Tuning a nanobody against a bacterial methyltransferase

The target was a class I SAM-dependent methyltransferase from Gammaproteobacteria, possibly just one domain of it. Its binding site spanned helix, strand and loop, with exposed leucines among mostly basic side chains.

Target sequence: PYNLLDVGSASGLTLECFANIGIDAWGIENNRHVHAQTPKKWLHRNLLGDVTKLPFEDQSFDVIYDTCLCYVPEDLIDAAIKELYRVTRI

Starting nanobody: QVQLQESGGGLVQPGGSLRLSCAASGLIDSIEYMGWFRQAPGKEREFVAMIDIDDGDTDYADSVKGRFTISRDNGKNTVYLQMDSLKPEDTAVYYCAAEYYYYDDDGLLYGTVSWGQGTQVTVSS

Folding the sequences together gives this model.
């Protein structure tokens, strides 16, 4: 029962902010070097992975907060959108 | 996959000490961090401590700083949590955690956390 997925979450610094206001959030980041800066306390919620194949079950999240979709290569955008749709609770 | 086996839990009086151990097997060369989370009844699982397997850098939850010490063995596949000055508030199931990286069949890189089965720590008079 997760509230929000932060797509392009970088080092996951926003997860603390979401938690402070009662939002149950996860992050996903595909850049290994950026993800490696994740605070140790958030490593279980800020995952390394790819938006074209998200490691979450269908309809896991109420809200998608996305800051990276415009950087996805043109030939992969369709797969990314399908995955965002798949994991969103509708 | 990474498999984790905890040991060392038990019943202790307030002010006492326990030492937890966690041994990793499987893809141990892929592990970047190992550590501990805990979960008290009716509460969410919370961060306790974590150690970088390669350089030994550590981090602790504020609630345990100065009382708990995480360490690793020379082989880097076992971590320990020395828990001193235990309080009733430390009562929880303690889970070992390991963060590791792998490539899937399509060559996509993932980072994830494996969990142990948990070991009960009870601090009670």
């Amino acid at each position: 029962p997760y509230n929000l997925l932060d797509v392009g979450s970088a080092s996951g610094l926003t997860l603390e902010c979401f938690a402070n206001i009662g939002i149950d959030a996860w992050g996903i980041e595909n850049n290994r070097h950026v993800h490696a800066q994740t605070p140790k306390k958030w490593l279980h919620r800020n995952l390394l992975g790819d938006v074209t194949k998200l490691p979450f079950e269908d309809q896991s999240f109420d809200v998608i907060y996305d800051t990276c979709l415009c950087y996805v290569p043109e030939d992969l955008i369709d797969a990314a959108i399908k995955e965002l749709y798949r994991v969103t609770r509708i | 996959q990474v498999q984790l086996q905890e040991s060392g839990g038990g019943l202790v009086q307030p002010g006492g000490s326990l030492r937890l151990s966690c041994a990793a097997s499987g893809l141990i060369d892929s592990i970047e961090y190992m550590g501990w989370f805990r979960q008290a009844p009716g509460k969410e699982r919370e961060f306790v401590a974590m150690i970088d397997i390669d350089d030994g850098d550590t981090d602790y939850a504020d609630s345990v700083k100065g009382r708990f010490t995480i360490s690793r063995d020379n082989g880097k596949n076992t971590v320990y949590l020395q828990m001193d000055s235990l309080k009733p508030e430390d009562t929880a199931v303690y889970y070992c955690a390991a963060e590791y990286y792998y490539y899937d069949d399509d060559g996509l890189l993932y980072g994830t956390v494996s969990w142990g089965q948990g070991t009960q720590v009870t601090v009670s008079s």

Numbering is sequential along each chain, with no antibody scheme applied. At the start, the binder's CDR1 lay against target Arg32, Lys40 and Leu43, and CDR2 gathered around Lys40. The framework covered target Lys40, Lys41 and His44, while CDR3 reached across Leu48 to Lys53 and Pro55. All complexes here were modeled, so both contacts and binding outcomes are predictions rather than measurements.

1. The first mutant combined p.Asp52Ile in CDR2 with p.Leu108Met in CDR3. Binder Asp52 had grazed target Lys40, and Leu108 had rested against target Asp50 and Lys53. This pair was predicted to bind far worse than the start, which remained the working design. No reliable pose emerged, so neither change could be singled out.

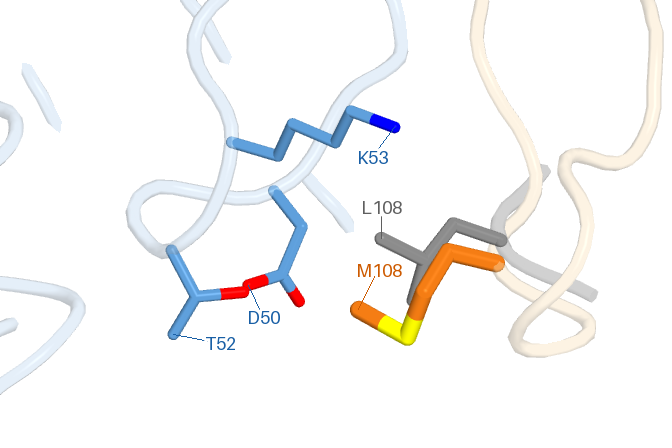
Binder p.Leu108Met, old side chain gray and new one orange, with target Asp50, Thr52 and Lys53 in blue. These views use one predicted model apiece and draw its polar contacts as dashes; the description keeps to bonds found in a majority of the models.

2. Next came p.Asp52Gly with p.Asp106Arg. Binder Asp52 had only skimmed target Lys40, whereas Asp106 in CDR3 had formed a salt bridge with target Lys53. The predicted effect was stronger binding, and both changes entered the working design. Gly52 made no steady contact, while Arg106 hydrogen-bonded to target Thr52 and lay against Lys53. That lysine lost its bridge to binder Asp104 and its packing with Leu108. The arginine's reach may have outweighed those losses, though the flexible glycine could also have helped.

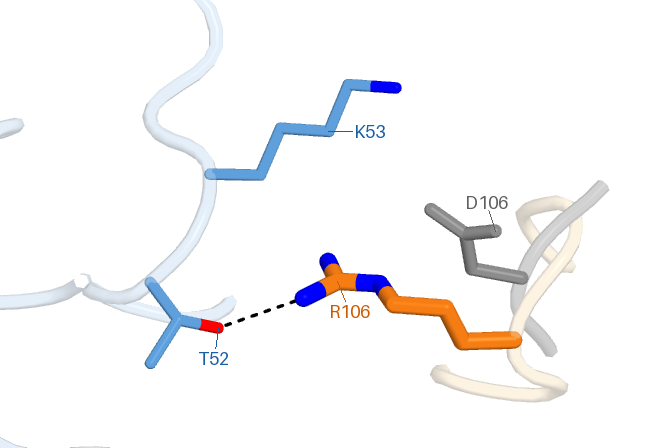
Binder p.Asp106Arg with target Thr52 and Lys53.

3. This mutant paired p.Tyr33Asp in CDR1 with p.Leu108Ser. The tyrosine had leaned on target Lys40 and Leu43, and the leucine on target Asp50. In the prediction it outperformed the working design, so both changes were carried forward. Asp33 kept the Leu43 contact and formed a salt bridge with Lys40, while binder Asp57 lost its own bridge to that lysine. Ser108 hydrogen-bonded to Asp50. Each change gave a charged target residue a complementary polar partner, a plausible benefit, but their shares could not be separated.

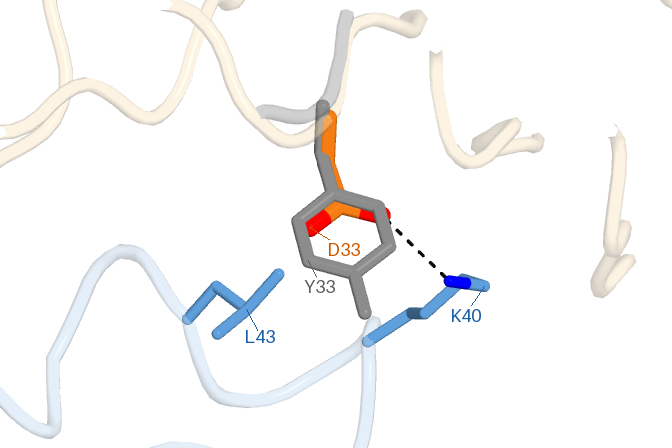
Binder p.Tyr33Asp with target Lys40 and Leu43.

4. The single change p.Arg106Tyr replaced an arginine that by now formed a salt bridge with target Asp50 as well as contacting Thr52 and Lys53. The computed result was a step back from the working design, and arginine stayed. Tyr106 found no lasting partner, and a salt bridge between binder Asp105 and target Lys53 also disappeared. A neutral, rigid ring probably could not replace a flexible, positive side chain next to Asp50.

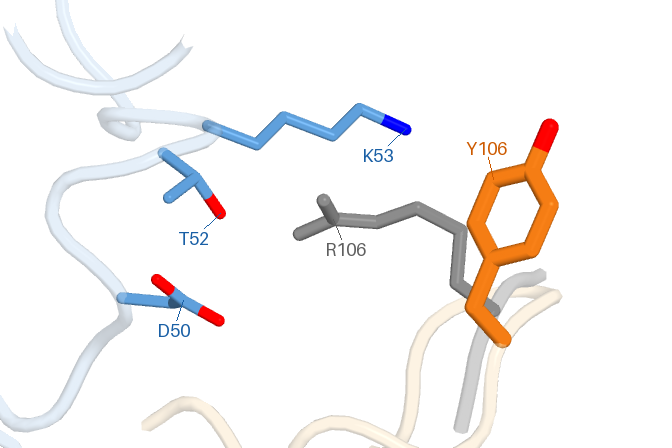
Binder p.Arg106Tyr with target Asp50, Thr52 and Lys53.

5. In CDR3, p.Tyr101Asp swapped out a ring that had packed against target Arg32 and Leu48. This mutant was predicted to bind far worse and was dropped. It gave no trustworthy pose. An acid near an arginine can look attractive, but the site probably needed the ring's broad packing surface, which a short carboxylate cannot supply.

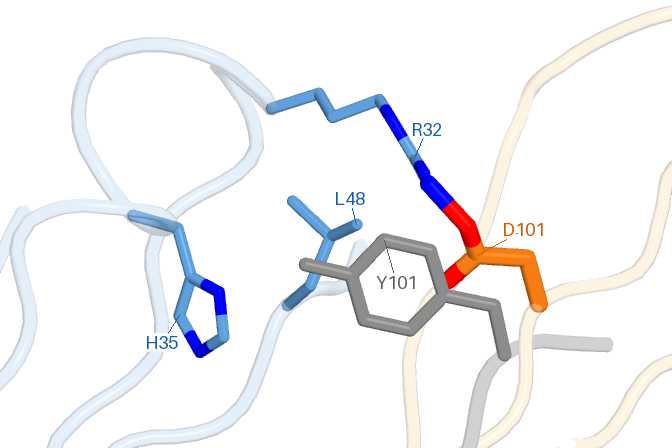
Binder p.Tyr101Asp with target Arg32, His35 and Leu48.

6. Here p.Gly52Leu accompanied p.Leu109Phe. Binder Gly52 had hardly reached target Lys40, while Leu109 in CDR3 had sat against target Arg32 and Leu48. The expected effect was much weaker binding, so neither was kept. With no dependable pose, crowding was only a guess: both changes added bulk, and the first also removed glycine's backbone freedom.

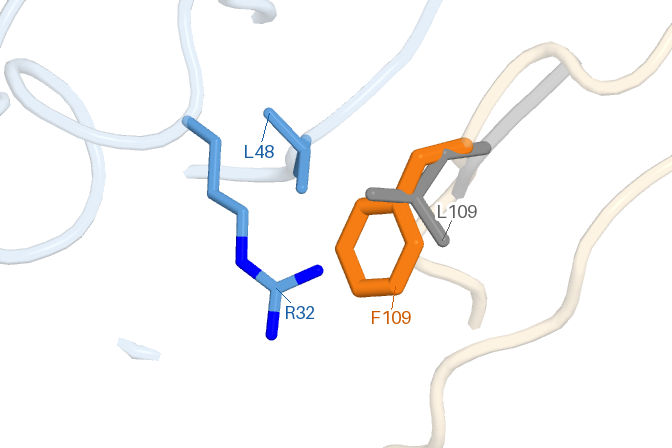
Binder p.Leu109Phe with target Arg32 and Leu48.

7. The CDR2 change p.Asp57Ser removed an acid that still touched target Lys40 without bridging to it. The modeled mutant performed on par with the working design, which stayed as it was. Ser57 hydrogen-bonded to Lys40, and binder Asp105 lost its bridge to target Lys53. The charge at position 57 seemed dispensable, perhaps because binder Asp33 already paired with Lys40.

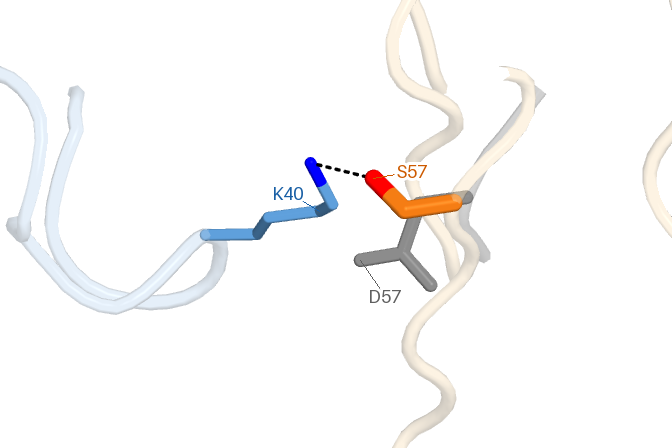
Binder p.Asp57Ser with target Lys40.

8. This mutant carried p.Asp59Asn in CDR2 and p.Gly111Ala in CDR3. Binder Asp59 had lain against target Lys40, and Gly111 had shared a backbone-to-backbone hydrogen bond with target Leu48. The prediction was a large regression, and the pair was discarded. No convincing pose was available to explain it. Losing a charge near the lysine, adding a methyl beside the backbone pairing, or both could have been responsible.

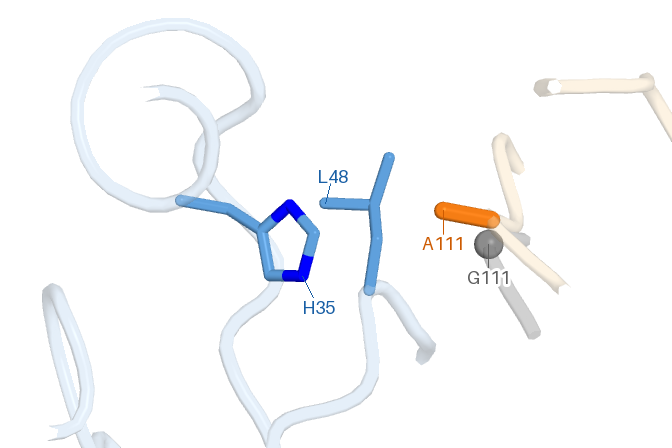
Binder p.Gly111Ala with target His35 and Leu48.

9. Two CDR3 neighbors changed together in p.Tyr101Trp and p.Tyr102Thr. Tyr101 had contacted target Arg32 and Leu48, while Tyr102 had just brushed target Pro55. The mutant was computed to bind far worse and was set aside. It could not be placed on the target with confidence. Tryptophan may have been too large, or Tyr102 may have supported the loop in a way threonine could not.

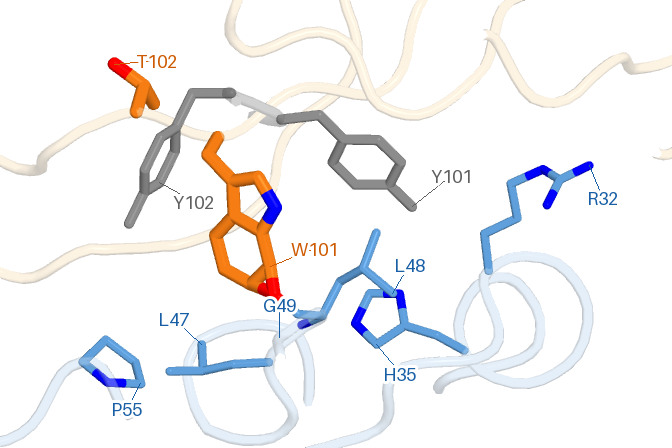
Binder p.Tyr101Trp and p.Tyr102Thr with target Arg32, His35, Leu48 and Pro55 among the residues drawn.

10. The changes p.Tyr102Lys and p.Tyr110Arg put two positive charges into CDR3. Tyr102 had been marginal at target Pro55, but Tyr110 had covered target Gly49, Asp50 and Pro55 and hydrogen-bonded to the Lys53 backbone. The predicted effect was far weaker binding, and both tyrosines stayed. The pose was uncertain. Lost ring packing and repulsion from a largely basic site were both reasonable suspects.

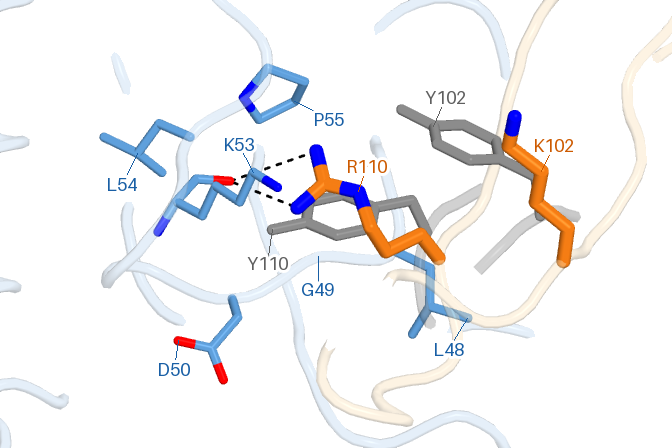
Binder p.Tyr110Arg and p.Tyr102Lys with target residues including Gly49, Asp50, Lys53 and Pro55.

11. This mutant joined p.Asp59Glu to p.Arg106Tyr. The aspartate had touched target Lys40, and the arginine had engaged target Asp50, Thr52 and Lys53. Its predicted performance fell below the working design's, so it was not adopted. Glu59 kept the Lys40 contact and added a hydrogen bond to its backbone. Tyr106 scarcely reached Lys53, whose salt bridge moved from binder Asp105 to Asp104. Since p.Arg106Tyr had been unfavorable alone, it could account for this result too.

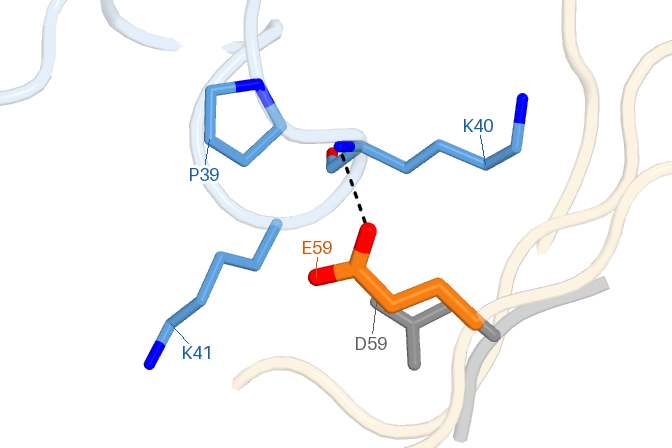
Binder p.Asp59Glu with target Pro39, Lys40 and Lys41.

12. In CDR1, p.Glu32Asp shortened the binder acid that had formed a salt bridge with target Arg32. The computed outcome was essentially unchanged, and the working design kept glutamate. Binder Asp32 held no steady contact, and Asp105 lost its bridge to target Lys53. Neither bridge appeared to contribute much, as is common for ion pairs exposed to water.

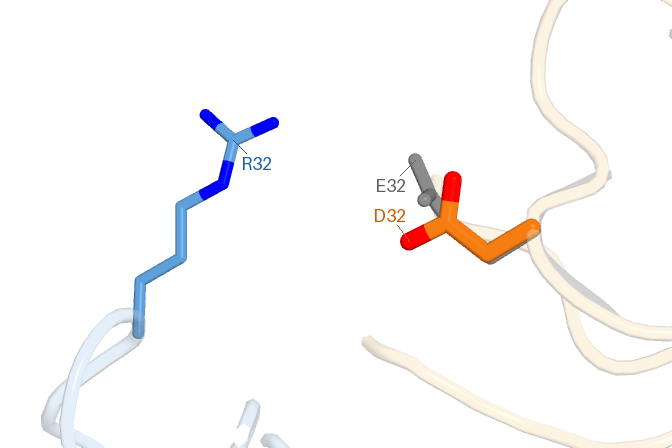
Binder p.Glu32Asp with target Arg32.

13. The change p.Gly111Ser added a small polar side chain where the binder's backbone had paired with that of target Leu48. This mutant was predicted to bind better and became the working design. Ser111 preserved the pairing, added another hydrogen bond to the Leu48 backbone and packed against that residue, although binder Glu32 lost its bridge to target Arg32. The hydroxyl probably reinforced the pairing, something the alanine in mutant 8 could not have done.

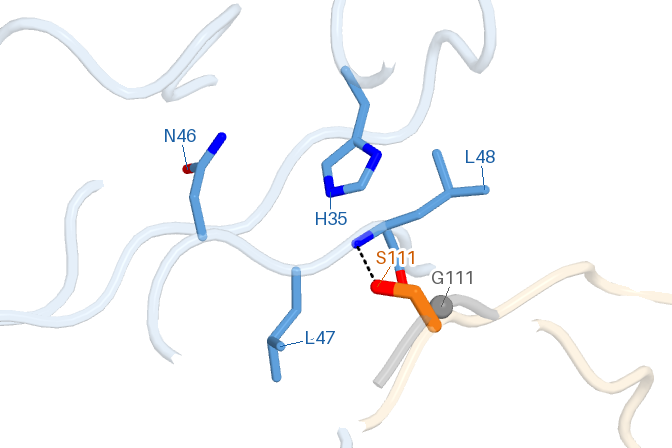
Binder p.Gly111Ser with target His35, Asn46, Leu47 and Leu48.

14. In CDR2, p.Ile51Val trimmed one carbon from a residue that had made only glancing contact with target Lys40. Predicted binding became neither stronger nor weaker, and isoleucine was retained. Val51 was just as peripheral, and a similar branched, hydrophobic side chain presumably served the same role in the fold.

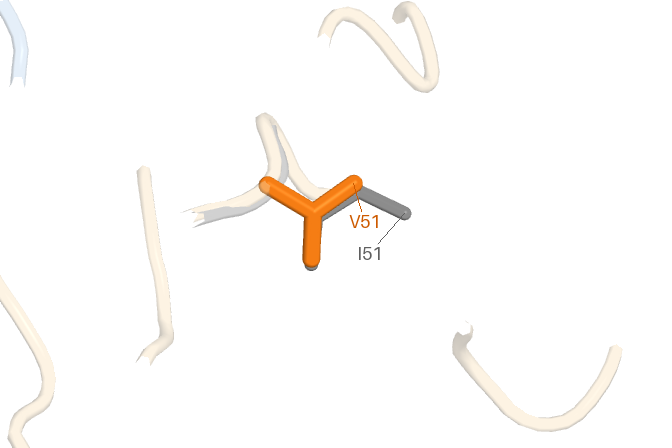
Binder p.Ile51Val, with no target residue near enough to draw.

15. Two aromatics came in with p.Glu32Trp and p.Leu109Tyr. Binder Glu32 by now only grazed target Arg32, while Leu109 packed against both that arginine and target Leu48. The modeled mutant performed far worse than the working design and was dropped. It yielded no reliable pose. A ring at position 109 had now featured in two large losses, hinting at limited room, but each time a second change clouded the reading.

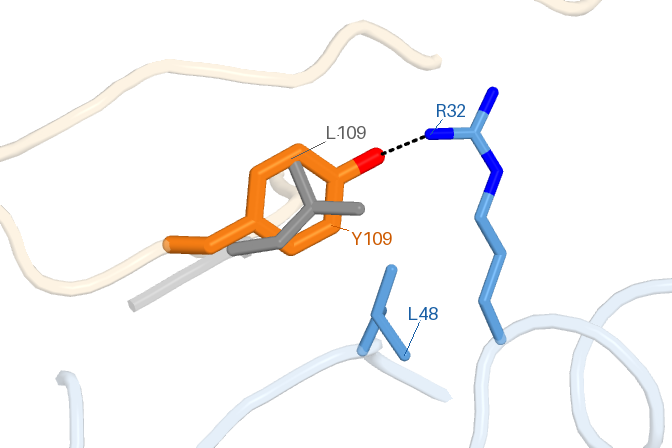
Binder p.Leu109Tyr with target Arg32 and Leu48.

16. This mutant combined p.Asp57Tyr with p.Val113Leu in CDR3. Binder Asp57 had rested on target Lys40, and Val113 on target His44. The prediction was a regression from the working design, so neither change was kept. Tyr57 still met Lys40, and Leu113 reached target Leu43 as well as His44. The contacts did not explain the loss, and touching more of the target was evidently no guarantee of a better fit.

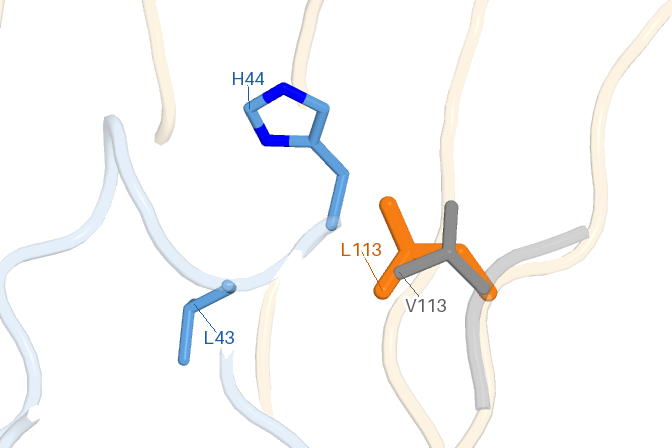
Binder p.Val113Leu with target Leu43 and His44.

17. The change p.Ser111Asp replaced the serine that had packed against target Leu48 and hydrogen-bonded to its backbone. The mutant was expected to bind far worse, and serine stayed. No credible pose was found. Aspartate is larger and charged, and its side chain normally cannot donate a hydrogen bond, so it probably fitted poorly this close to the target's backbone.

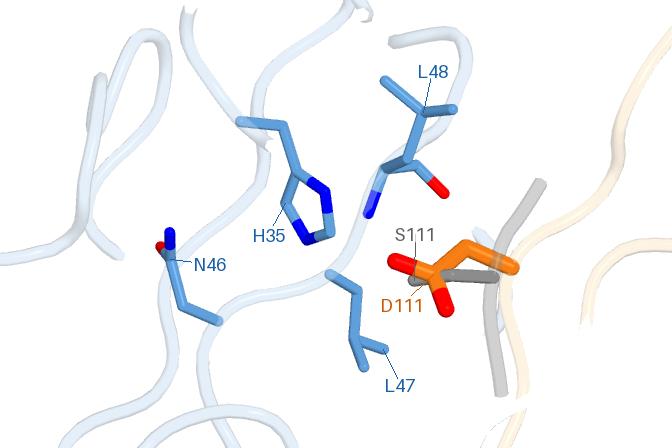
Binder p.Ser111Asp laid onto the earlier design's pose, with target His35, Asn46, Leu47 and Leu48.

18. Here p.Asp59Glu was paired with p.Tyr102Leu. Binder Asp59 had contacted target Lys40, and Tyr102 had skimmed target Pro55. The predicted effect was much weaker binding, and the working design stood. Glu59 stayed against Lys40 and hydrogen-bonded to the backbones of target Lys40 and Lys41, while Leu102 had no stable contact. Target Asp50 lost its salt bridge to binder Arg106 and its contacts with Ser108. Those losses suggested that Tyr102 helped shape CDR3, though neither change was tested alone.

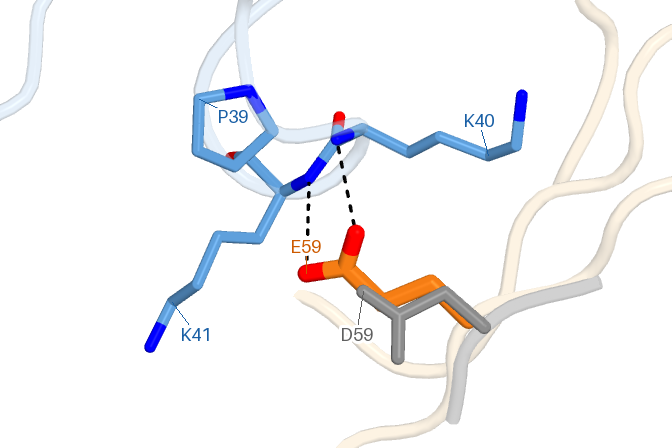
Binder p.Asp59Glu with target Pro39, Lys40 and Lys41.

The best design overall was mutant 13, carrying p.Tyr33Asp, p.Asp52Gly, p.Asp106Arg, p.Leu108Ser and p.Gly111Ser. It was predicted to bind far better than the start, with a confidently modeled interface.

Final nanobody: QVQLQESGGGLVQPGGSLRLSCAASGLIDSIEDMGWFRQAPGKEREFVAMIGIDDGDTDYADSVKGRFTISRDNGKNTVYLQMDSLKPEDTAVYYCAAEYYYYDDRGSLYSTVSWGQGTQVTVSS

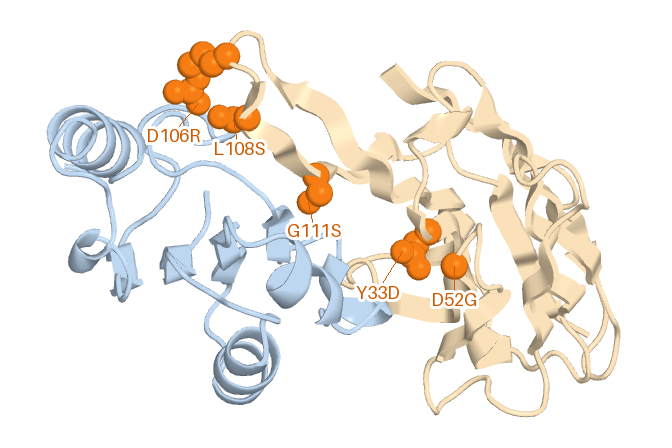
The whole final complex, target pale blue and binder pale orange, with side chains that differ from the start as orange spheres.

In CDR3, the predictions favored close packing around target Leu48 and Arg32, flanked by polar partners for the loop holding Asp50. Single changes gave the firmest support to binder Tyr101 for its ring, Ser111 for its small hydrogen-bonding side chain, and Arg106 for its charge and reach. Binder Asp33 opposite target Lys40, Ser108 opposite target Asp50, and Gly52 were favored only as members of pairs. Binder Leu109 and Tyr110 extended the packing, while Phe37, Val113 and Trp115 gave target His44 a hydrophobic surface.

The predictions argued against aspartate at binder positions 101 and 111 and tyrosine at 106. Less certainly, because the changes came in pairs, they disfavored bulky hydrophobics at 52, rings at 109, and replacing Asp59, Tyr102 or Tyr110. Modest changes at binder positions 32, 51 and 57 made little predicted difference, so preserving the shape and fit of CDR3 appeared to matter more than keeping every peripheral salt bridge.